The target is a DUF192 domain-containing protein from a Candidatus Woesearchaeota archaeon, possibly just one domain of the full protein. The site is made mostly of loops, rich in aromatic and aliphatic side chains, with a few strand residues alongside. The binder is a nanobody (VHH), numbered sequentially along its chain rather than by an antibody scheme. Nothing here is measured: structures and binding effects alike are computed predictions.

Target sequence: MAMKNITRKSKLAECAVMCTSPLQKARGLIFRRRIKDEAYLFIFEKEAYVPLHMLFVFFPIDVLYLDGRKKVVEMKECFAPFAFYQPQKKARYVIELPAGTVKISRTRIGDAISF

Starting nanobody: QVQLVESGGGLVQAGGSLRLSCAASERTFSDYAMGWFRQAPGKEREFVAAINGNGDRTDYADSVKGRFTISRDNNKNTISLQMNSLKPEDTAVYYCAAAREGYGNLVYEGDVHWGQGTQVTVSS

Modelled complex:
Amino acid sequence: MAMKNITRKSKLAECAVMCTSPLQKARGLIFRRRIKDEAYLFIFEKEAYVPLHMLFVFFPIDVLYLDGRKKVVEMKECFAPFAFYQPQKKARYVIELPAGTVKISRTRIGDAISF
Amino acid sequence: QVQLVESGGGLVQAGGSLRLSCAASERTFSDYAMGWFRQAPGKEREFVAAINGNGDRTDYADSVKGRFTISRDNNKNTISLQMNSLKPEDTAVYYCAAAREGYGNLVYEGDVHWGQGTQVTVSS
């Protein structure tokens, strides 16, 4: 399933790994190899603050935070290994992408994302 | 519940060696990525070394590459950190940490389990 920025008519990822149960069946990047053309998509039933850590993620990533309309409300570009990030906005969807994807896709706050 | 207990810290002269050990109480130890982090007074906790669940992949902070070696023994539920060529800047409390391999990096859901720490002091 491809992930695209509709607003910019650009590709974000060739496929998305769906993380439909973030509390009990978490899937993610801990000790994974660097991702290239995949996105990790975390889906929440309600908007929430979703802080992230990189304690066992050994490559940088880009992060998108989306509201319930799949609009970008916050971004963290080049989120470094071993760092922590506390978002300032609530999100319904959190997308983890290869570092540099936001720049290449020209993604900005307010853009609409399809998946 | 994963409980982690570090040992092996102490005082050592610059250029010396220490071996840290971390014992885990978890029956499914091989499901956990493990690592060492350290915190010097007045500084943030920083990554030192990590090893995956089956032990075939390791990663190190640049500041310790070539000097430190992480290993694990899944039969004894332990990891170790062999620290060679120690420098005064290696002085810190060293913490063992564990997280389930392949799990997400969400703070509120993906628990990182921490030990209580062991002091390493390197005198010049």
């Amino acid at each position: 399933m491809a992930m695209k920025n509709i607003t910019r008519k650009s590709k974000l990822a060739e496929c998305a790994v769906m993380c439909t149960s973030p509390l009990q069946k978490a899937r993610g990047l801990i000790f994974r190899r660097r991702i290239k053309d995949e996105a990790y998509l975390f889906i929440f039933e309600k908007e929430a603050y979703v802080p992230l850590h990189m304690l066992f993620v050994f490559f940088p990533i880009d992060v998108l935070y989306l509201d319930g309309r799949k609009k970008v409300v916050e971004m963290k570009e080049c989120f470094a290994p071993f760092a922590f990030y506390q978002p300032q906005k609530k999100a319904r969807y959190v997308i983890e992408l290869p570092a540099g994807t936001v720049k290449i896709s020209r993604t900005r706050i307010g853009d609409a994302i399809s998946f | 519940q994963v409980q982690l207990v570090e040992s092996g810290g102490g005082l050592v002269q610059a250029g010396g060696s220490l071996r840290l050990s971390c014992a885990a109480s978890e029956r499914t130890f091989s499901d956990y990525a493990m690592g060492w982090f350290r915190q010097a007074p007045g500084k943030e906790r920083e990554f030192v070394a990590a090893i995956n669940g089956n032990g075939d992949r390791t990663d190190y902070a640049d500041s310790v590459k070539g000097r430190f070696t992480i290993s694990r023994d899944n039969n004894k539920n332990t990891i170790s950190l062999q620290m060679n060529s120690l420098k005064p800047e290696d002085t810190a409390v060293y913490y063992c940490a564990a997280a389930r391999e392949g799990y997400g990096n969400l703070v509120y859901e993906g628990d990182v389990h921490w030990g209580q720490g062991t002091q390493v002091t390197v005198s010049s």

In the starting model, the binder's CDR3 hydrogen-bonds to the target's backbone at Gly28, Ile30, Pro51 and His53. CDR1 and CDR2 meet the target's Phe31, while framework aromatics cover its Leu55, Phe56, Phe58 and Phe82. Every change below is made in the binder and compared with the incumbent, the best design up to that point.

The first step is Y103L in CDR3. Tyr103 rests against the target's Ala26, and its backbone hydrogen-bonds to Ile30. The predicted affinity comes out at parity, so the incumbent stays. Leucine keeps the backbone bond and leans on the target's Lys25 instead. This suggests that the main chain matters more here than the ring.

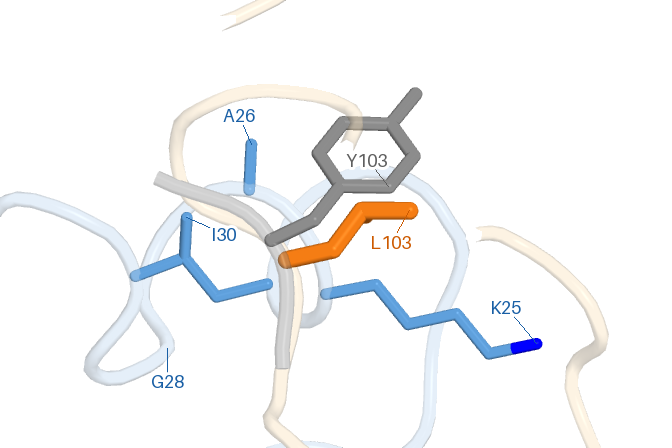
Y103L beside the target's Lys25, Ala26, Gly28 and Ile30, with the old side chain in gray, the new one in orange and target residues in blue. Throughout, dashed lines are the polar contacts of just the one model drawn; the text counts only contacts that most of the models share.

Next is G104H, one position along. Gly104 only grazes the target's stretch from Ala26 to Ile30, along with His53. The variant's interface is predicted to bind better, and it becomes the incumbent. His104 reaches the target's Phe42. The likely benefit is that a flat ring fills space that glycine leaves empty, and replacing a glycine may also make the loop less floppy.

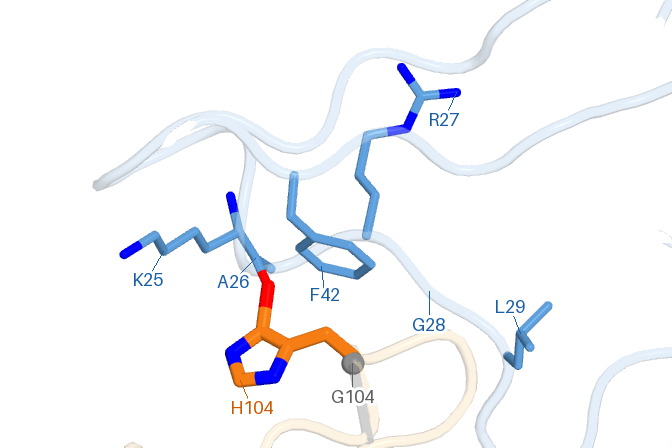
G104H with the target's Lys25 to Leu29 and Phe42.

D59V is in CDR2, where Asp59 lies against the target's Phe58. Seemingly, the variant's affinity is higher than the incumbent's in the prediction, so Val59 is carried forward with His104. Valine keeps the Phe58 contact and adds the target's Phe31. A carboxylate is costly to shield from water against aromatic rings, so a small hydrocarbon side chain is probably the more comfortable neighbor.

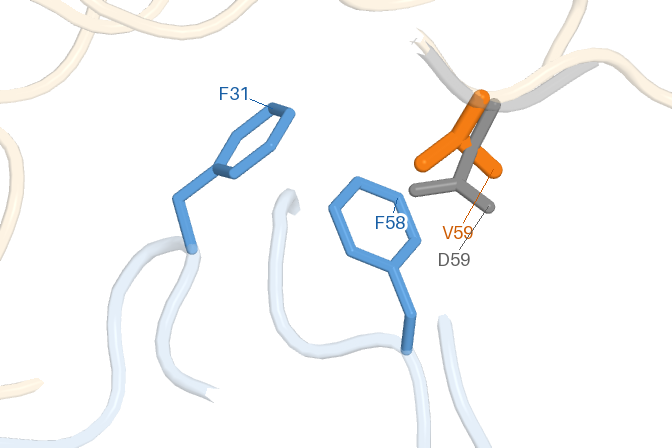
D59V with the target's Phe31 and Phe58.

The following step pairs H104G with L106P. His104 touches the target's Phe42, and Leu106 sits against both Phe42 and Phe44. The modelled grip on the target loosens sharply, and neither change is kept. Gly104 has no lasting contact, while Pro106 holds Phe42 but trades Phe44 for Val50 and Leu52. The binder's Gly102 also loses its backbone bond to Gly28.

Farther away, the binder's Ala33 picks up the target's Phe56 and its Phe37 picks up Phe82, while Ala97 leaves Phe56 and Ala50 leaves Phe58. This looks like a reseating of the nanobody's body. Undoing the earlier histidine gain presumably costs something, and proline may distort the loop, but its share is not isolated.

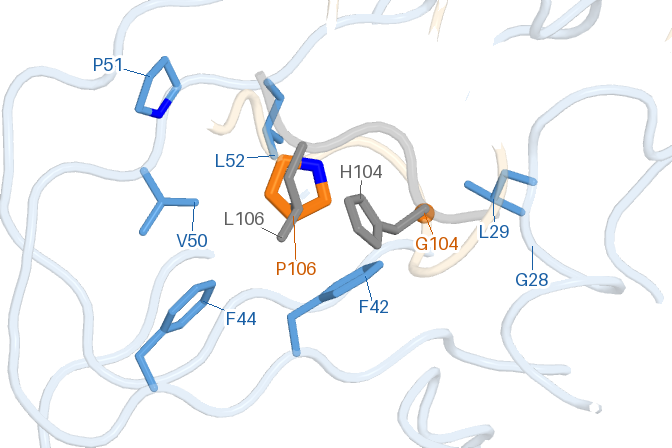
H104G and L106P among the target's Gly28, Leu29, Phe42, Phe44 and Val50 to Leu52.

V59P returns to CDR2, where Val59 touches the target's Phe31 and Phe58. The change is predicted to be neutral for binding, and valine stays. Proline contacts the same rings. Since both residues do about equally well, the position seems to want a compact nonpolar side chain without being particular about its shape.

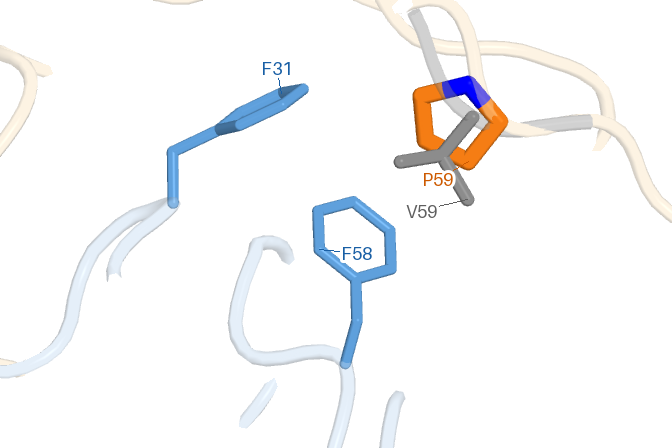
V59P next to the target's Phe31 and Phe58.

Nearby comes R57S. Arg57 hydrogen-bonds to the backbone of the target's Phe31 and lies against Phe31 and Arg33, which puts like charges close together. Predicted affinity is about level with the incumbent, which stands. Serine hardly reaches Phe31, and the binder's Ala50 loses that ring too. One reading is that relief from charge repulsion offsets the lost contacts. Another is that arginine contributes little to begin with.

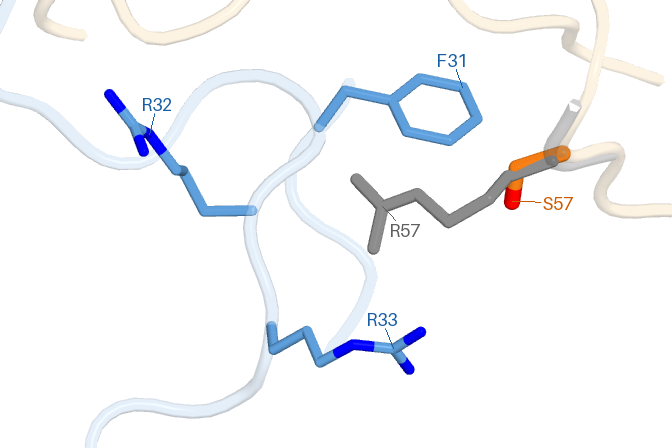
R57S with the target's Phe31, Arg32 and Arg33.

N105A and V112A are tried together in CDR3. Asn105 lies against the target's His53, bonds to its backbone through both main chain and side chain, and also hydrogen-bonds to Glu96. Val112 touches His53 and Leu55. The resulting interface is predicted to bind far worse, so the pair is dropped. Ala112 retains its contacts, but Ala105 merely brushes Leu52 and His53, with the hydrogen bonds gone. The body contacts rearrange as they do with H104G and L106P. Losing the asparagine's amide is the more obvious suspect, although this step alone cannot separate the changes.

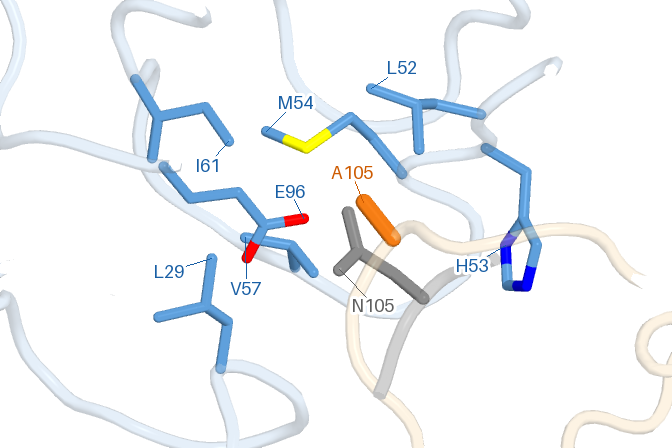
N105A amid the target's Leu29, Leu52, His53, Met54, Val57 and Glu96.

Y103F removes the hydroxyl from Tyr103, which in the incumbent touches the target's Ala26 and makes backbone bonds with Leu29 and Ile30. Compared with the incumbent, the computed affinity appears the same, and tyrosine remains. Phenylalanine reproduces all of those contacts, so the hydroxyl seems dispensable, in line with the leucine result.

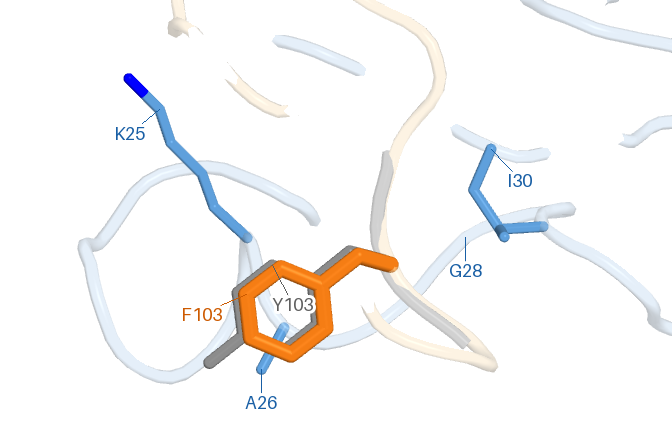
Y103F near the target's Lys25, Ala26, Gly28 and Ile30.

R100H changes a CDR3 residue that makes only glancing contact with the target's Ile30. The predicted grip loosens, and the change is set aside. His100 is just as marginal a contact, yet the binder's Gly102 loses its bond to Gly28, Tyr103 picks up the target's Pro22, and the body contacts shift in the same way as before. The local contacts do not explain the loss, which may be an indirect effect on loop shape.

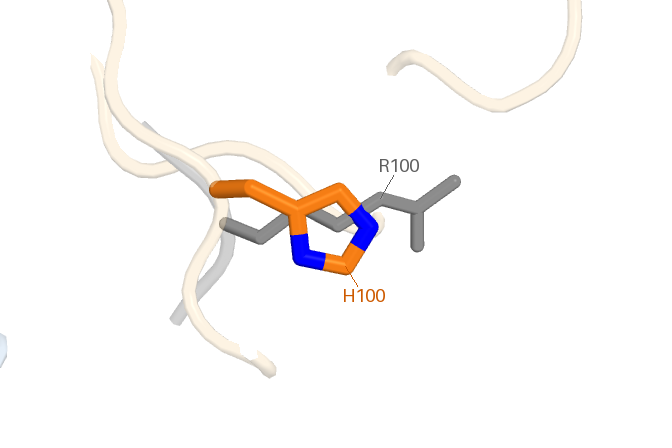
R100H, with no target residue near enough to be drawn.

The next step combines A99F and Y103T. Ala99 sits against the target's Phe56, while Tyr103 has its Ala26 contact and its backbone bonds to Leu29 and Ile30. The combination is predicted to be unfavorable for binding and is not kept. Phe99 touches Ile30 and His53 as well as Phe56, and the binder's Val112 loses His53. Thr103 keeps the backbone bonds but gives up Ala26, which His104 now touches. The big ring may crowd a spot suited to alanine, or the short, branched threonine may suit the loop poorly. Either way, extra contacts do not guarantee a better design.

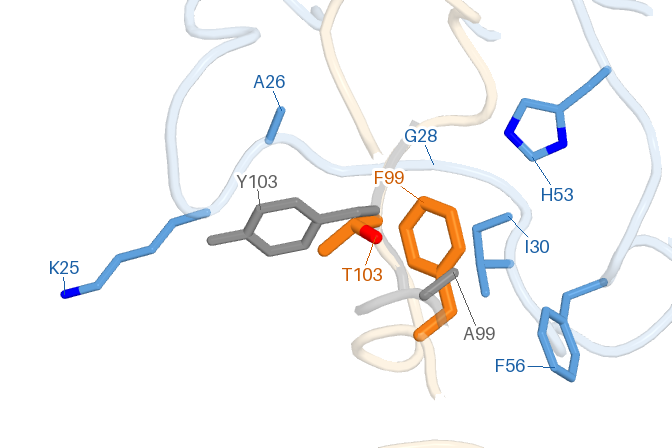
A99F and Y103T with the target's Lys25, Ala26, Gly28, Ile30, His53 and Phe56.

Y103R comes with E109G. Tyr103 starts from the same contacts with Ala26, Leu29 and Ile30, and Glu109, later in CDR3, touches the target's Pro22. Predicted affinity is at parity, leaving the incumbent in place. Arg103 keeps the backbone bonds and lies along Lys25, while Gly109 only skims Leu23 and Gln24. The binder's His104 gains packing and a backbone bond with Ala26, and Asn105 touches Val57. Both changed positions seem tolerant, though opposing effects could be cancelling.

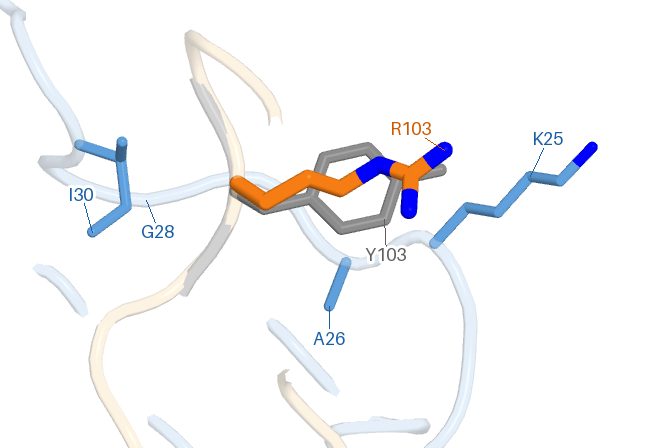
Y103R alongside the target's Lys25, Ala26, Gly28 and Ile30.

V107N puts a polar side chain in place of Val107, which nestles among the target's Pro51, Leu52, His53 and Phe84 and makes a backbone bond with Pro51. The modelled interface binds far worse, and valine is retained. The pose shifts. Asn107 still touches Pro51 and finds a hydrogen bond to the backbone of Tyr49, but the rest of valine's contacts disappear. The binder's Gly102 loses its bond to Ile30, and Tyr103 now bonds to His53. An amide is probably a poor fit for this largely nonpolar niche, where valine can both pack and support an extended backbone.

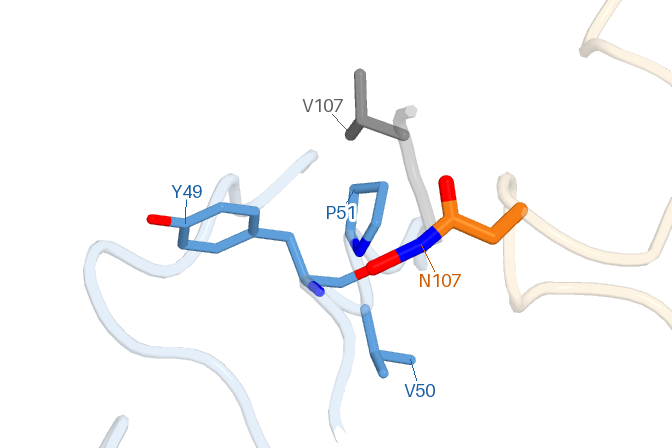
V107N with the target's Tyr49, Val50 and Pro51, the old binder laid onto the new pose.

N105S alters Asn105 alone, the residue that hydrogen-bonds to the target's His53 backbone and to Glu96. In the prediction, the variant's affinity is far lower than the incumbent's, and it is discarded. Serine makes no persistent contact, Gly102 of the binder loses its bond to Ile30, and the body contacts rearrange again. This isolates position 105 as sensitive and makes it a likely cause of the loss in the alanine pair. Polarity alone seems insufficient: asparagine's reach and amide geometry probably pin the loop in a way that neither shorter residue can.

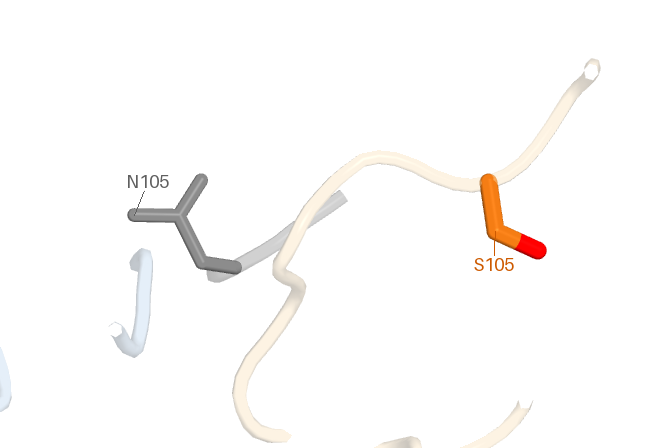
N105S with the old binder laid onto the new pose and no target residue close enough to be drawn.

R100I revisits Arg100 and its faint contact with the target's Ile30. The predicted grip neither tightens nor loosens appreciably, so arginine stays. Isoleucine likewise only grazes Ile30. The positive charge therefore seems unnecessary, and its removal is unlikely to be what hurts the histidine variant. Why isoleucine is accepted and histidine is not remains unclear.

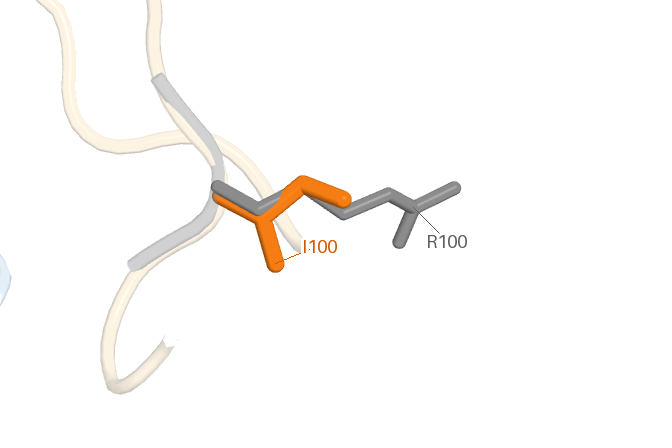
R100I, shown without target residues because none is close enough.

G102Y adds a large side chain at Gly102 in CDR3, whose backbone hydrogen-bonds to the target's Gly28 and Ile30. The change is predicted to be favorable for binding and joins His104 and Val59 in the new incumbent. Tyr102 preserves the backbone bonds and lays its side chain against the target's Arg32. Aromatic rings pair well with arginine, through its aliphatic stem or a cation-pi interaction, so the gain plausibly comes from adding a contact while leaving the main chain in place.

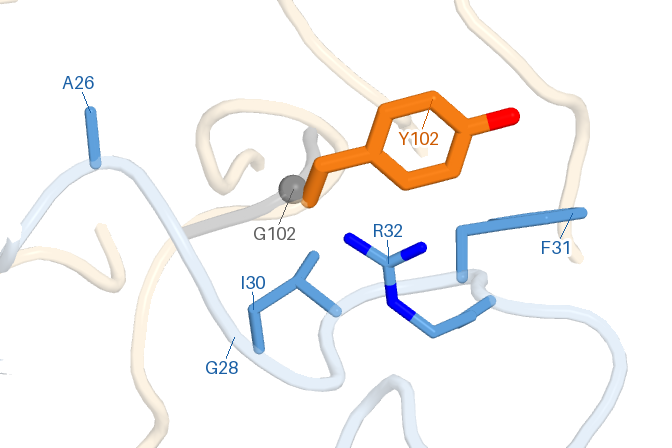
G102Y with the target's Ala26, Gly28, Ile30, Phe31 and Arg32.

I51V and G53S are made together in CDR2. Ile51 scarcely touches the target's Phe31, and Gly53 has no consistent contact. The result is a gain in predicted affinity, and both changes enter the incumbent. Val51 and Ser53 are no more engaged than the residues they replace, and the binder's Val112 actually loses the target's Leu55. The contacts do not account for the gain. A better-settled CDR2 is possible, but neither change can be credited alone.

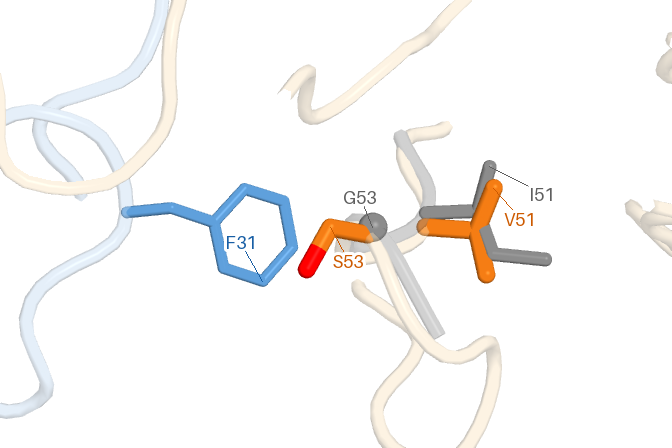
I51V and G53S near the target's Phe31.

E101R reverses the charge of Glu101, a CDR3 residue that lightly brushes the target's Ile30 and Phe31. The variant's interface is predicted to bind far worse, so glutamate stays. Arg101 ends up just grazing Lys25 and Ala26. The binder's Arg57 loses the target's Arg33, Val112 regains Leu55, and the familiar shift around Phe56 and Phe82 reappears. Direct contacts explain little here. This target loop carries Lys25, Arg27, Arg32 and Arg33, so a positive charge at this spot may be repelled, or glutamate may help hold CDR3 in shape.

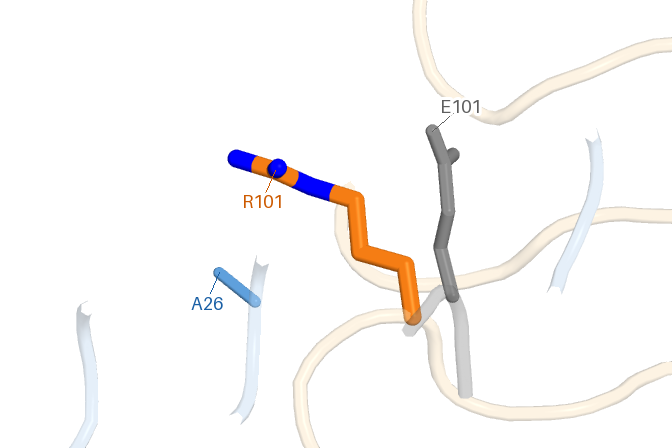
E101R with the target's Ala26, the old binder laid onto the new pose.

G35R changes Gly35, at the end of CDR1, which is only just in contact with the target's Phe56. Relative to the incumbent, the computed affinity appears far lower, and the change is rejected. The model cannot place this variant on the target with confidence, so no new contacts can be read from it. Most likely a long, charged side chain has no room where the target's Leu55 and Phe56 meet the nanobody.

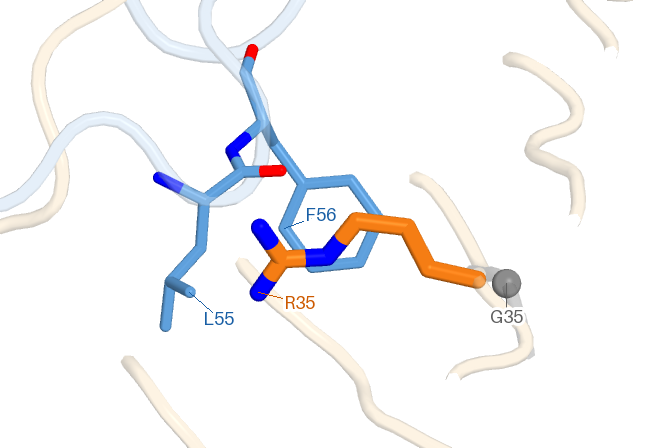
G35R with the target's Leu55 and Phe56, the variant laid onto the earlier design's pose.

The best design overall carries I51V, G53S, D59V, G102Y and G104H. It is predicted to bind far better than the starting nanobody, and its interface is modelled with confidence.

Final nanobody: QVQLVESGGGLVQAGGSLRLSCAASERTFSDYAMGWFRQAPGKEREFVAAVNSNGDRTVYADSVKGRFTISRDNNKNTISLQMNSLKPEDTAVYYCAAAREYYHNLVYEGDVHWGQGTQVTVSS

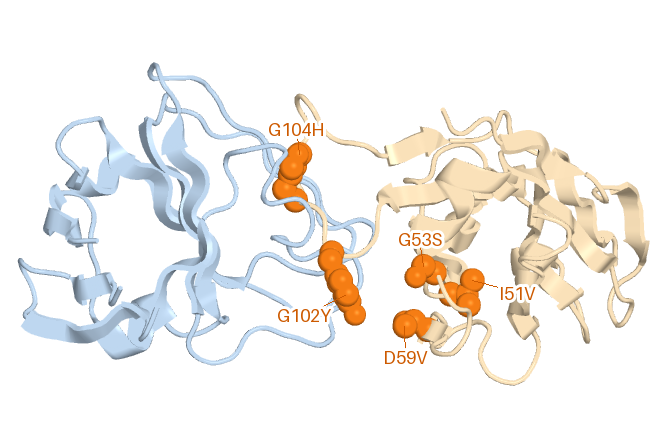
The whole final complex, with the target in pale blue, the binder in pale orange and the side chains that differ from the start as orange spheres.

For this target, the predictions favor a CDR3 anchored by hydrogen bonds and closely fitted side chains. Binder positions 102 and 103 pair with the target's backbone from Gly28 to Ile30, Asn105 bonds to His53 and Glu96, and Val107 fills the niche by Pro51, Leu52 and Phe84. Around these anchors, they favor a tyrosine at 102 against Arg32, a histidine at 104 against Phe42, and valine or proline at 59 against Phe31 and Phe58. Leu106, on Phe42 and Phe44, and Ala99, on Phe56, are sensible to keep, though each is only changed as part of a pair. The same caution applies to crediting Val51 or Ser53. The framework's Phe37, Phe47 and Trp114 cover the hydrophobic patch around Leu55 to Phe58 but are never varied.

There is more freedom at binder position 103, which accepts leucine or phenylalanine, at 57, which accepts serine, and at 100, which accepts isoleucine though not histidine. The predictions most strongly disfavor shortening Asn105, putting a polar amide at 107, introducing arginine at 101 or 35, and combining glycine at 104 with proline at 106.